The target is a DUF86 domain-containing protein from Micrococcales.

Target sequence: MDAARGVVSVCDALADMVGSDFDIFAADQRTQWAVEMGLIRIGEGINRIPADVLLRFPDQPWRKMVAMRNFAAHQYDDLDPRRVWTTLTRDVPALRSYLVEVVIPGLS

Starting nanobody, numbered sequentially along the chain: EVQLVESGGGLVQPGGSLRLSCAASGFTLSSYEFSWVRQAPGKGLEWVSYILDFFFIINYADSVKGRFTISRDNSKNTLYLQMNSLRAEDTASYYCARSYNDDDELEVWGQGTLVTVSS

In silico complex, binder last:
Amino acid sequence: MDAARGVVSVCDALADMVGSDFDIFAADQRTQWAVEMGLIRIGEGINRIPADVLLRFPDQPWRKMVAMRNFAAHQYDDLDPRRVWTTLTRDVPALRSYLVEVVIPGLS
Amino acid sequence: EVQLVESGGGLVQPGGSLRLSCAASGFTLSSYEFSWVRQAPGKGLEWVSYILDFFFIINYADSVKGRFTISRDNSKNTLYLQMNSLRAEDTASYYCARSYNDDDELEVWGQGTLVTVSS
């Protein structure tokens, strides 16, 4: 329960860092470094969720998201800022919604 | 009918490069997780790389990191493996496969393409 809410908190922080304008994001190196750390923290947070809890929600790639914490610097240092933007504007919100609407209610 | 067809294998000298292709038909690449897997002569299967659209997650086996690059082209419905700095130990049949979530259940397999690295 607490670990899942921690991941939601990281997702919210990432949403606050990303604006609505890709060109501003692409020119802002400081924000890009911060969001890379946030993506690592998502993987760390999911790793704190007990495996028997995650097995109850098998339609998400939990193990691959946990593994992402080990590879994020390699994946995002070489990536086009457009891919990072898409992750922040599409994938992070999708993960947040799944945690809030499916995982957390399923634990009560 | 759902199919994956590998191509691009061949004989190459050590230090050389090859690009493998995996053409998908009967489904859209963007909807699935994909892997490259290889089998050296007389050995078991070795996972090489995977790619999934969610979070743009890409990963490689330690033995190929920095030398191999997985990619996809959704407009051509094709998965690629760019192999650089090839070594004799990379000699294997290379398969592309469709993965289903974290279970590493490979639902659809290609027939493989042989890569031989020899001087």

All structures and changes in binding described here come from computation, not from measurement.

Q: Is predicted binding to the target preserved in the candidate with binder swaps L52I, F54Y and Y100K?

A: Preserved and improved. In CDR2, Ile52 rests against target Lys64, which leucine only grazed. Tyr54 keeps phenylalanine's contacts with target Pro61, Met65 and Asp91 and adds packing and a hydrogen bond with Gln60, plausibly an advantage of a ring with a polar tip. Position 100 in CDR3 has no stable contact before or after. The swaps share the credit, and all are carried forward.

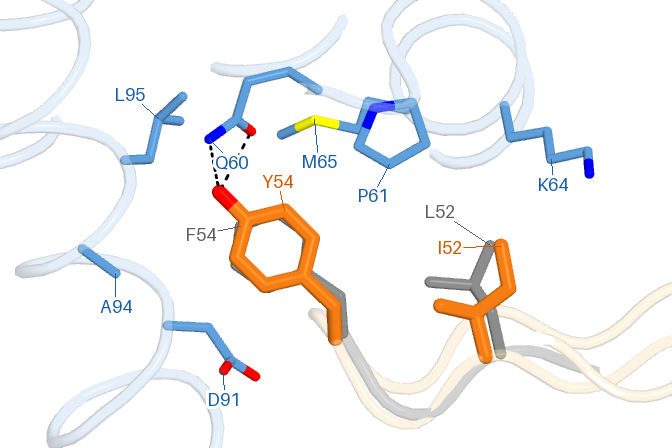
F54Y and L52I near target Gln60, Pro61, Lys64, Met65 and Asp91, with old side chains gray, new ones orange and target residues blue. In every panel, a dashed line is a polar contact in that particular model; the description keeps to bonds found in a majority of the models.

Q: Is L29D predicted to impair binding of this binder to the target?

A: No, it improves predicted binding. Neither leucine nor aspartate at this CDR1 position touches the target consistently, so direct contacts do not explain the gain. The effect may be indirect: binder Asp53 gains a salt bridge and hydrogen bond to target Arg83, and binder Asp102 a hydrogen bond to target Arg63. L29D joins the best design so far.

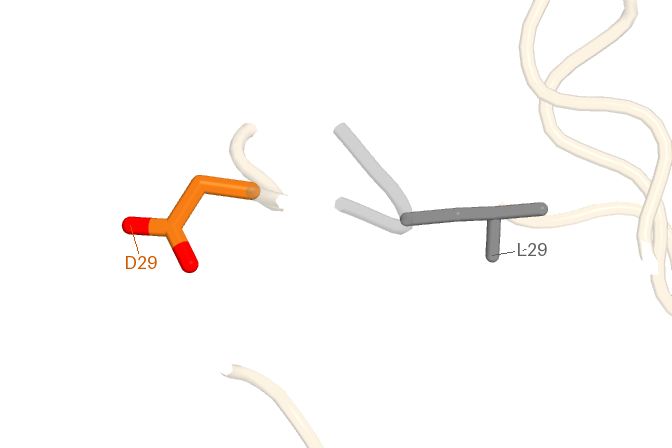
L29D, with the old binder laid onto the new pose and no target residue close enough to draw.

Q: Could you tell me whether Y50W, F55W and N101A are likely to hurt the interaction?

A: Yes, they likely hurt it badly. Binder Trp50 loses the contact that tyrosine made with target Lys64. Trp55 still occupies phenylalanine's largely hydrophobic patch, including target Leu39, Met68, Val92 and Leu95, and reaches Ile42, but a backbone hydrogen bond to Tyr76 disappears. Ala101 trades faint contacts for one with target Pro61. Larger rings may fit poorly, though no swap is isolated, and none is kept.

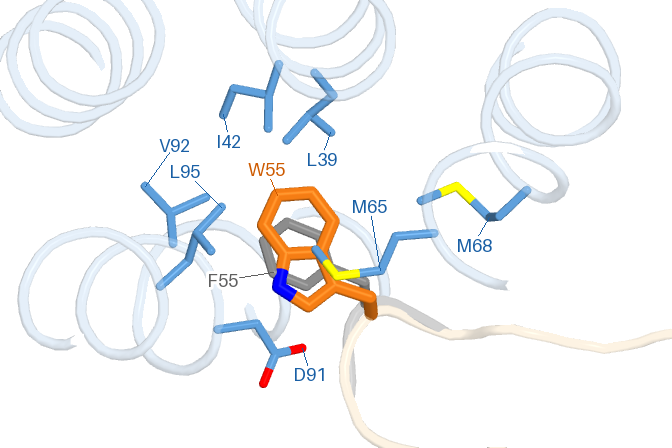
F55W among target Leu39, Ile42, Met65, Met68, Val92 and Leu95.

Q: Is modelled binding preserved with Y54K, F56N and E107D?

A: No, it is greatly reduced, and no reliable complex emerges. The swaps remove binder Tyr54's ring from target Pro61 and Met65, and binder Phe56's ring from target Leu79 and Arg83. Flexible lysine and small, polar asparagine are probably poor substitutes for those flat surfaces. Binder Glu107 had no regular contact to lose. The candidate is dropped.

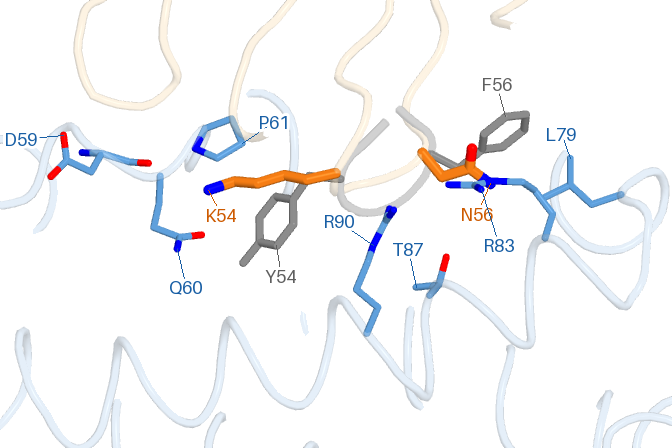
Y54K and F56N laid onto the earlier pose, near target Gln60, Pro61, Leu79 and Arg83.

Q: Do F55Y and F56Y impair computed binding?

A: Yes, computed binding is severely impaired, and the binder's placement becomes uncertain. Each swap adds only a hydroxyl. Binder Phe55 lies among target Leu39, Met65, Met68, Val92 and Leu95, where burying a polar group could be costly, but the change to Phe56 beside target Leu79 may matter too. Both phenylalanines stay.

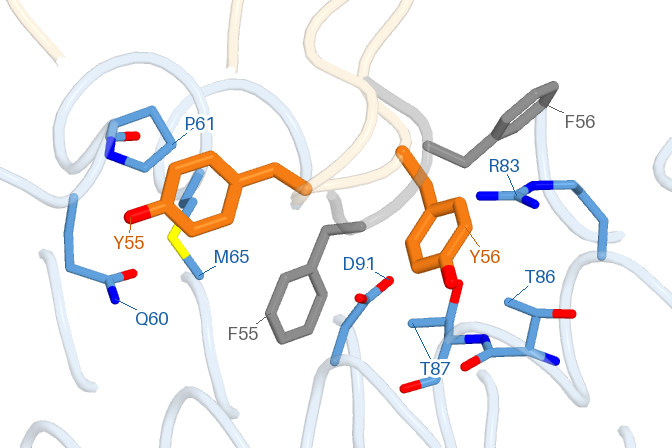
F55Y and F56Y laid onto the earlier pose, near target Met65, Arg83, Thr87 and Asp91.

Q: Would you expect E33D and D53W to hurt the interaction?

A: Yes, a large loss is predicted, with no dependable binding pose. Binder Glu33 formed a salt bridge with target Lys64, which the shorter aspartate may struggle to reach. Binder Asp53 paired with target Arg83 and Arg90, and bulky, neutral tryptophan cannot replace that charge attraction. Neither swap is adopted.

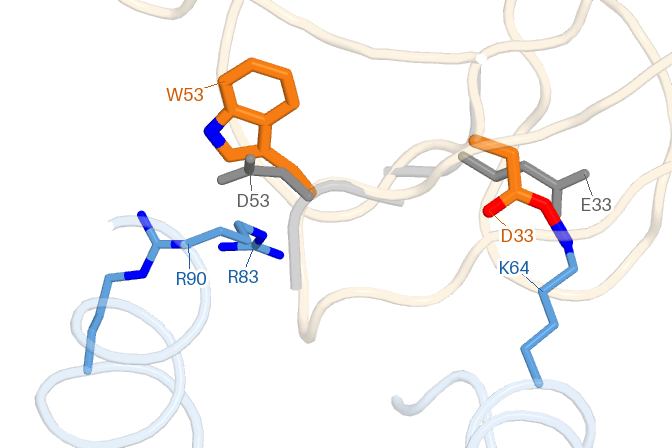
D53W and E33D with target Lys64, Arg83 and Arg90.

Q: Is predicted binding preserved in the S31T and I57Q candidate?

A: Yes, and it improves. Binder Thr31 reaches target Pro61, where serine had no lasting contact, perhaps through its extra methyl. Binder Ile57 lay against target Lys64 and Met65; glutamine instead hydrogen-bonds to the Lys64 backbone and leans on Met68 and Phe71. Its long stem and polar end seem to suit this mixed surface. Binder Lys100 also gains contact with target Pro61, while Asp102 loses it. Both swaps enter the best design so far.

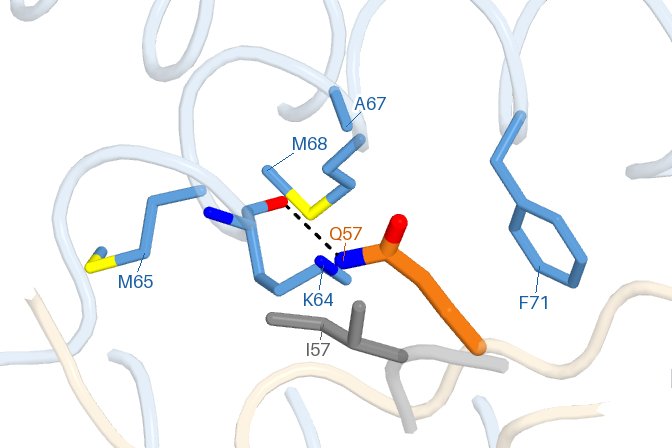
I57Q beside target Lys64, Met65, Met68 and Phe71.

Q: Are D53I and F56Y predicted to impair binding?

A: Yes, strongly. Binder Ile53 retains a backbone hydrogen bond to target Arg90 but forfeits the salt bridges to Arg83 and Arg90. Binder Tyr56 still touches target Arg83 but leaves Leu79. The binder shifts, and its Gln57 comes away from target Met68 and Phe71. Losing the negative charge is a plausible cause, though the tyrosine may contribute. The candidate is set aside.

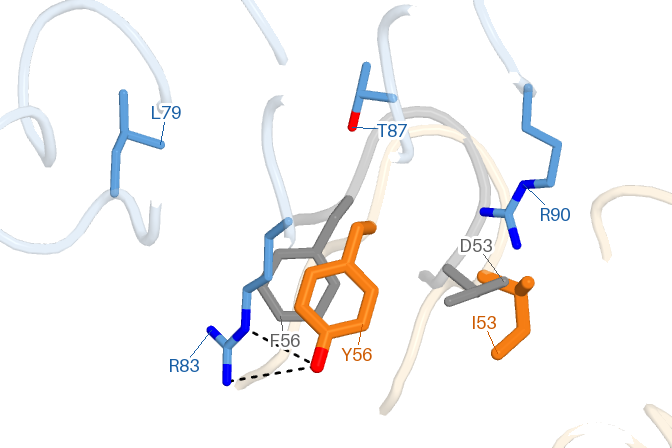
F56Y and D53I near target Leu79, Arg83, Thr87 and Arg90.

Q: Could you say whether Y50F and L106D are likely to hurt the interaction?

A: No, the interaction probably stays about the same. Binder Phe50 lies against target Lys64 just as tyrosine did, suggesting that the hydroxyl is dispensable. Binder position 106 stays clear of the target with either residue. With no clear gain, the best design so far is unchanged.

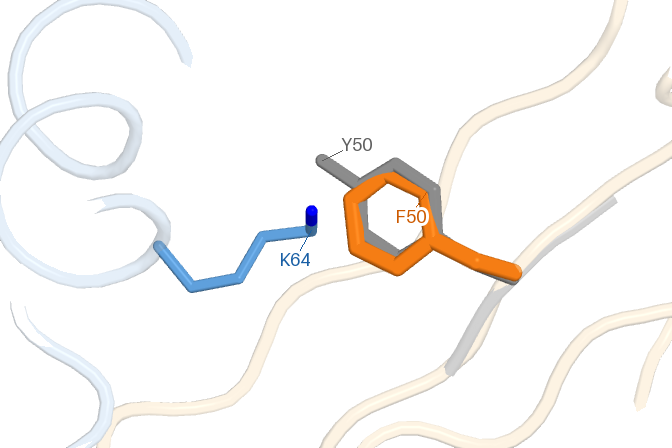
Y50F next to target Lys64.

Q: Is computed binding preserved with Y54K, F56S and N101D?

A: No, it falls sharply, and the complex cannot be modelled with confidence. The rings at binder positions 54 and 56 are again removed. Binder Asn101 now hydrogen-bonds to the backbone of target Pro58, Gln60 and Trp62 in the best design so far, and aspartate lacks its side-chain hydrogen-bond donor. Any of these losses could matter, and all the swaps are discarded.

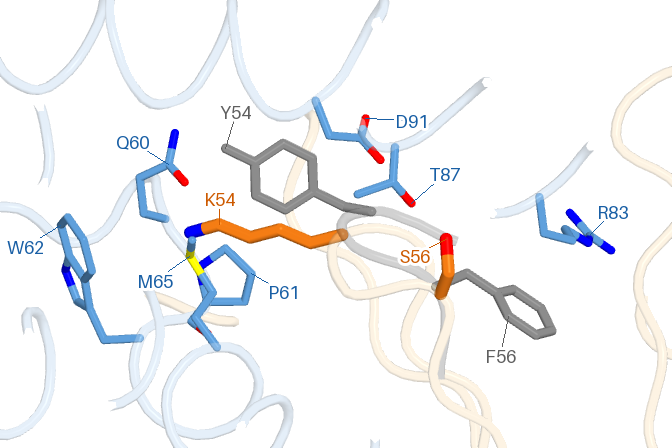
Y54K and F56S laid onto the earlier pose, near target Gln60, Pro61, Met65 and Arg83.

Q: Do F56G, Q57W and K100R impair predicted binding?

A: Yes, heavily, leaving no trustworthy pose. Glycine removes the binder side chain that covered target Leu79 and Arg83, and may loosen CDR2. Tryptophan brings bulk where binder Gln57 bonded to the target's Lys64 backbone. Arginine preserves the charge of binder Lys100 beside target Asp59 and Pro61 but changes its shape. The effects cannot be separated, and none of the swaps is retained.

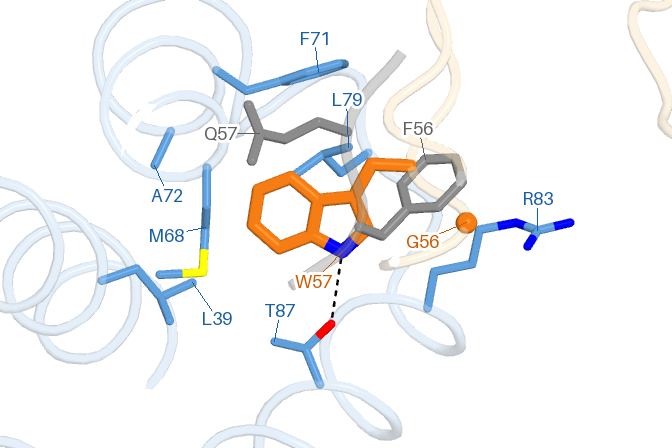
Q57W and F56G near target Met68, Phe71, Leu79 and Arg83.

Q: Would S30G, T31I and Y50R be likely to hurt the interaction?

A: Yes, they likely hurt it. Binder Gly30 gives up serine's faint touch on target Arg90, while Ile31 maintains the contact with target Pro61. Binder Arg50 loses the contact with target Lys64, possibly because their positive charges repel. New contacts elsewhere, including a hydrogen bond from binder Ser99 to that lysine, apparently do not compensate. The best design so far stands.

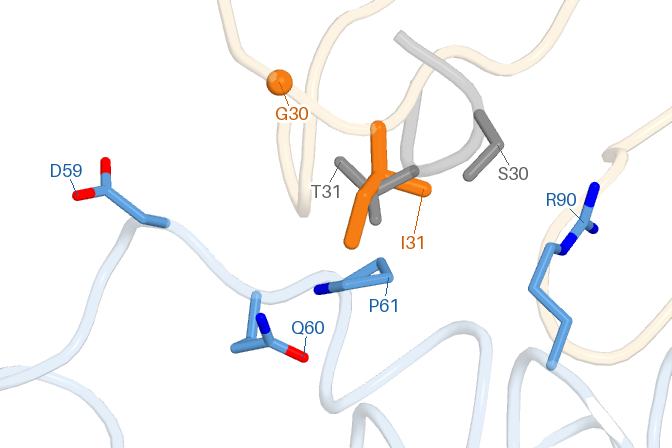
T31I and S30G near target Asp59, Gln60, Pro61 and Arg90.

Q: Is modelled binding preserved in the E33Y, I52L and F55Y candidate?

A: No, it is much reduced, with no convincing placement on the target. Tyrosine cannot make binder Glu33's salt bridge to target Lys64. Leucine moves the branch point of binder Ile52, which now sits against target Pro61. Tyr55 again brings a hydroxyl to the target's hydrophobic patch. Each is a possible liability, and the set is left behind.

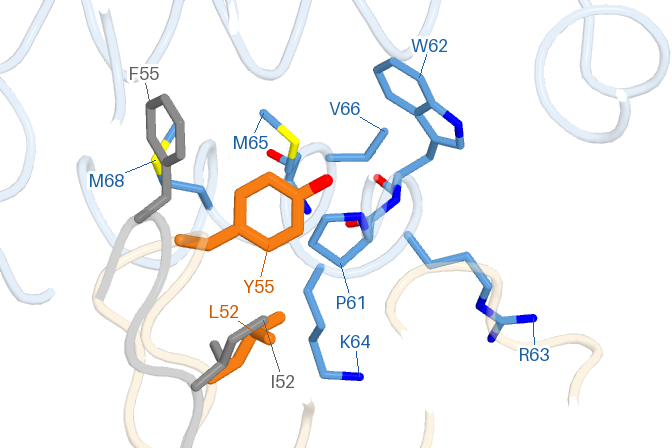
F55Y and I52L laid onto the earlier pose, near target Pro61, Lys64, Met65 and Met68.

Q: Are Y54L and K100G predicted to impair binding?

A: Yes, by a wide margin. Binder Leu54 still meets target Pro61 and Asp91 but loses Met65 and Gln60, including the hydrogen bond, so hydrophobicity alone seems insufficient here. Binder Gly100 exchanges lysine's contacts with target Asp59 and Pro61 for a backbone hydrogen bond to Lys64. Binder Tyr50, Ile52 and Phe55 also lose contacts. Either swap could be responsible, and neither is kept.

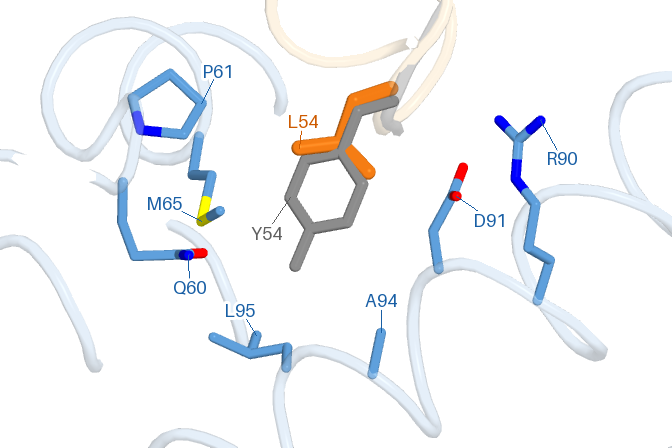
Y54L near target Gln60, Pro61, Met65 and Asp91.

Q: Could you let me know whether Y50L is likely to hurt the interaction?

A: Yes, it likely hurts a great deal. Leucine only brushes target Lys64, and binder Thr31 and Ile52 lose their hold on target Pro61, although Asp102 gains contacts there. This swap stands alone, so the loss traces to binder position 50. Since phenylalanine kept the Lys64 contact while tryptophan and arginine did not, a flat six-membered ring appears to fit best. Tyr50 stays.

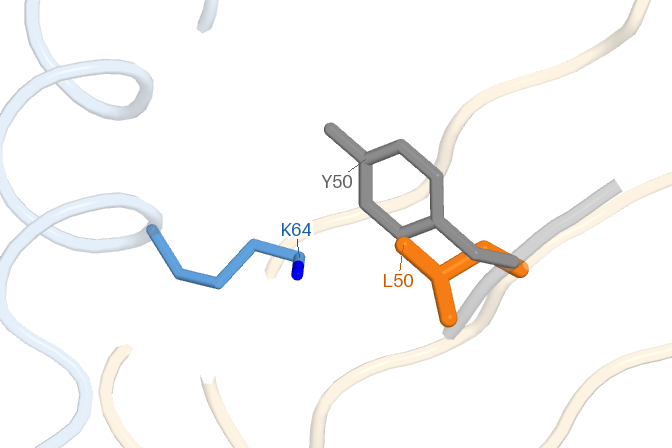
Y50L next to target Lys64.

Q: Is predicted binding preserved with S30N, Y54V and N101S?

A: No, it drops steeply, and the pose is too uncertain to interpret. Binder Ser30 had only a marginal contact with target Arg90. Valine is probably too short to span Tyr54's site from target Gln60 to Met65, and serine may not reach the target backbone that Asn101 engaged. These swaps are not carried forward.

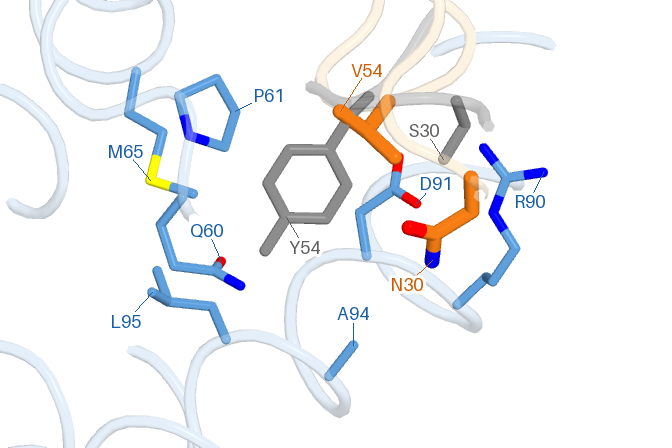
Y54V and S30N near target Gln60, Pro61, Met65 and Arg90.

Q: Does N101L impair computed binding?

A: Yes, computed binding is greatly impaired. Leucine is close to asparagine in size and touches target Pro61, but the hydrogen bonds to the backbone of Pro58, Gln60 and Trp62 vanish. Binder Thr31 and Lys100 also lose contact with target Pro61, and new bonds from binder Asp102 do not rescue the candidate. As a lone swap, it suggests that this CDR3 position needs its polar amide. Asn101 stays.

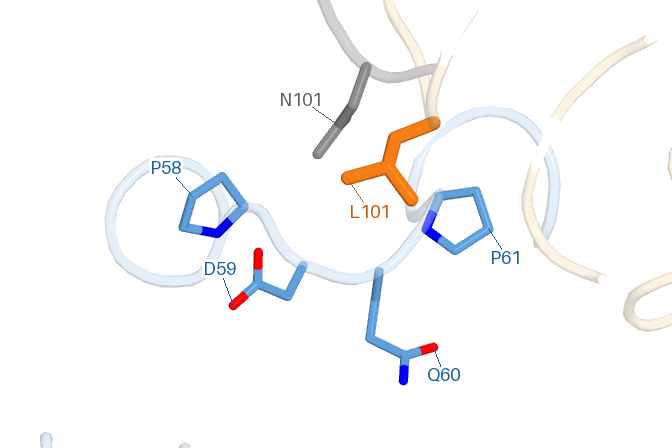
N101L beside target Pro58, Asp59, Gln60 and Pro61, with the old binder laid onto the new pose.

The best design overall carries L29D, S31T, L52I, F54Y, I57Q and Y100K. It is predicted to bind far better than the starting nanobody, with moderate confidence in the modelled interface.

Final sequence: EVQLVESGGGLVQPGGSLRLSCAASGFTDSTYEFSWVRQAPGKGLEWVSYIIDYFFQINYADSVKGRFTISRDNSKNTLYLQMNSLRAEDTASYYCARSKNDDDELEVWGQGTLVTVSS

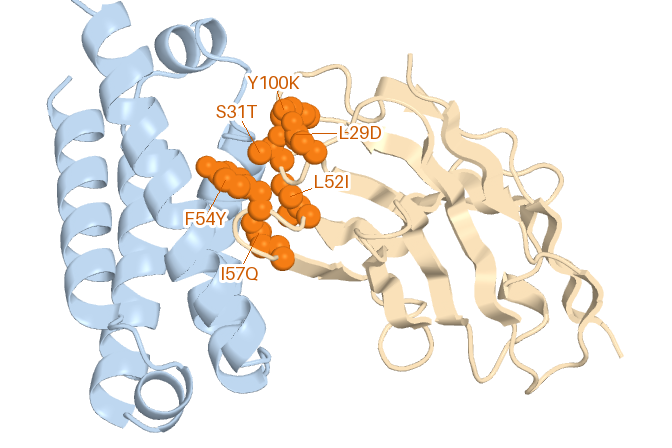
The whole final complex, with the target pale blue, the binder pale orange and side chains that differ from the start as orange spheres.

The predictions favor an aromatic CDR2 at the center of the interface. Binder Phe55 fills the hydrophobic patch around target Leu39, Met65, Met68, Val92 and Leu95, and Phe56 covers target Leu79 and Arg83. Tyr54 offers a ring to target Pro61 and Met65 and a hydrogen bond to Gln60. Binder position 50 appears to need tyrosine or phenylalanine against target Lys64.

Around these rings, the predictions favor matched charges and hydrogen bonds: binder Glu33 for target Lys64, Asp53 for target Arg83 and Arg90, and the amides of Gln57 and Asn101 for the target's backbone. Binder Thr31, Ile52 and Lys100 gather around target Pro61, and Asp29 helps without a direct contact.

The clearest swaps to avoid are leucine at binder positions 50 and 101, each predicted to be very costly on its own. The evidence from combined swaps is less specific, but it argues against removing the ring at 54, enlarging or adding a hydroxyl to Phe55, replacing Phe56, and disturbing the acidic side chains at 33 and 53.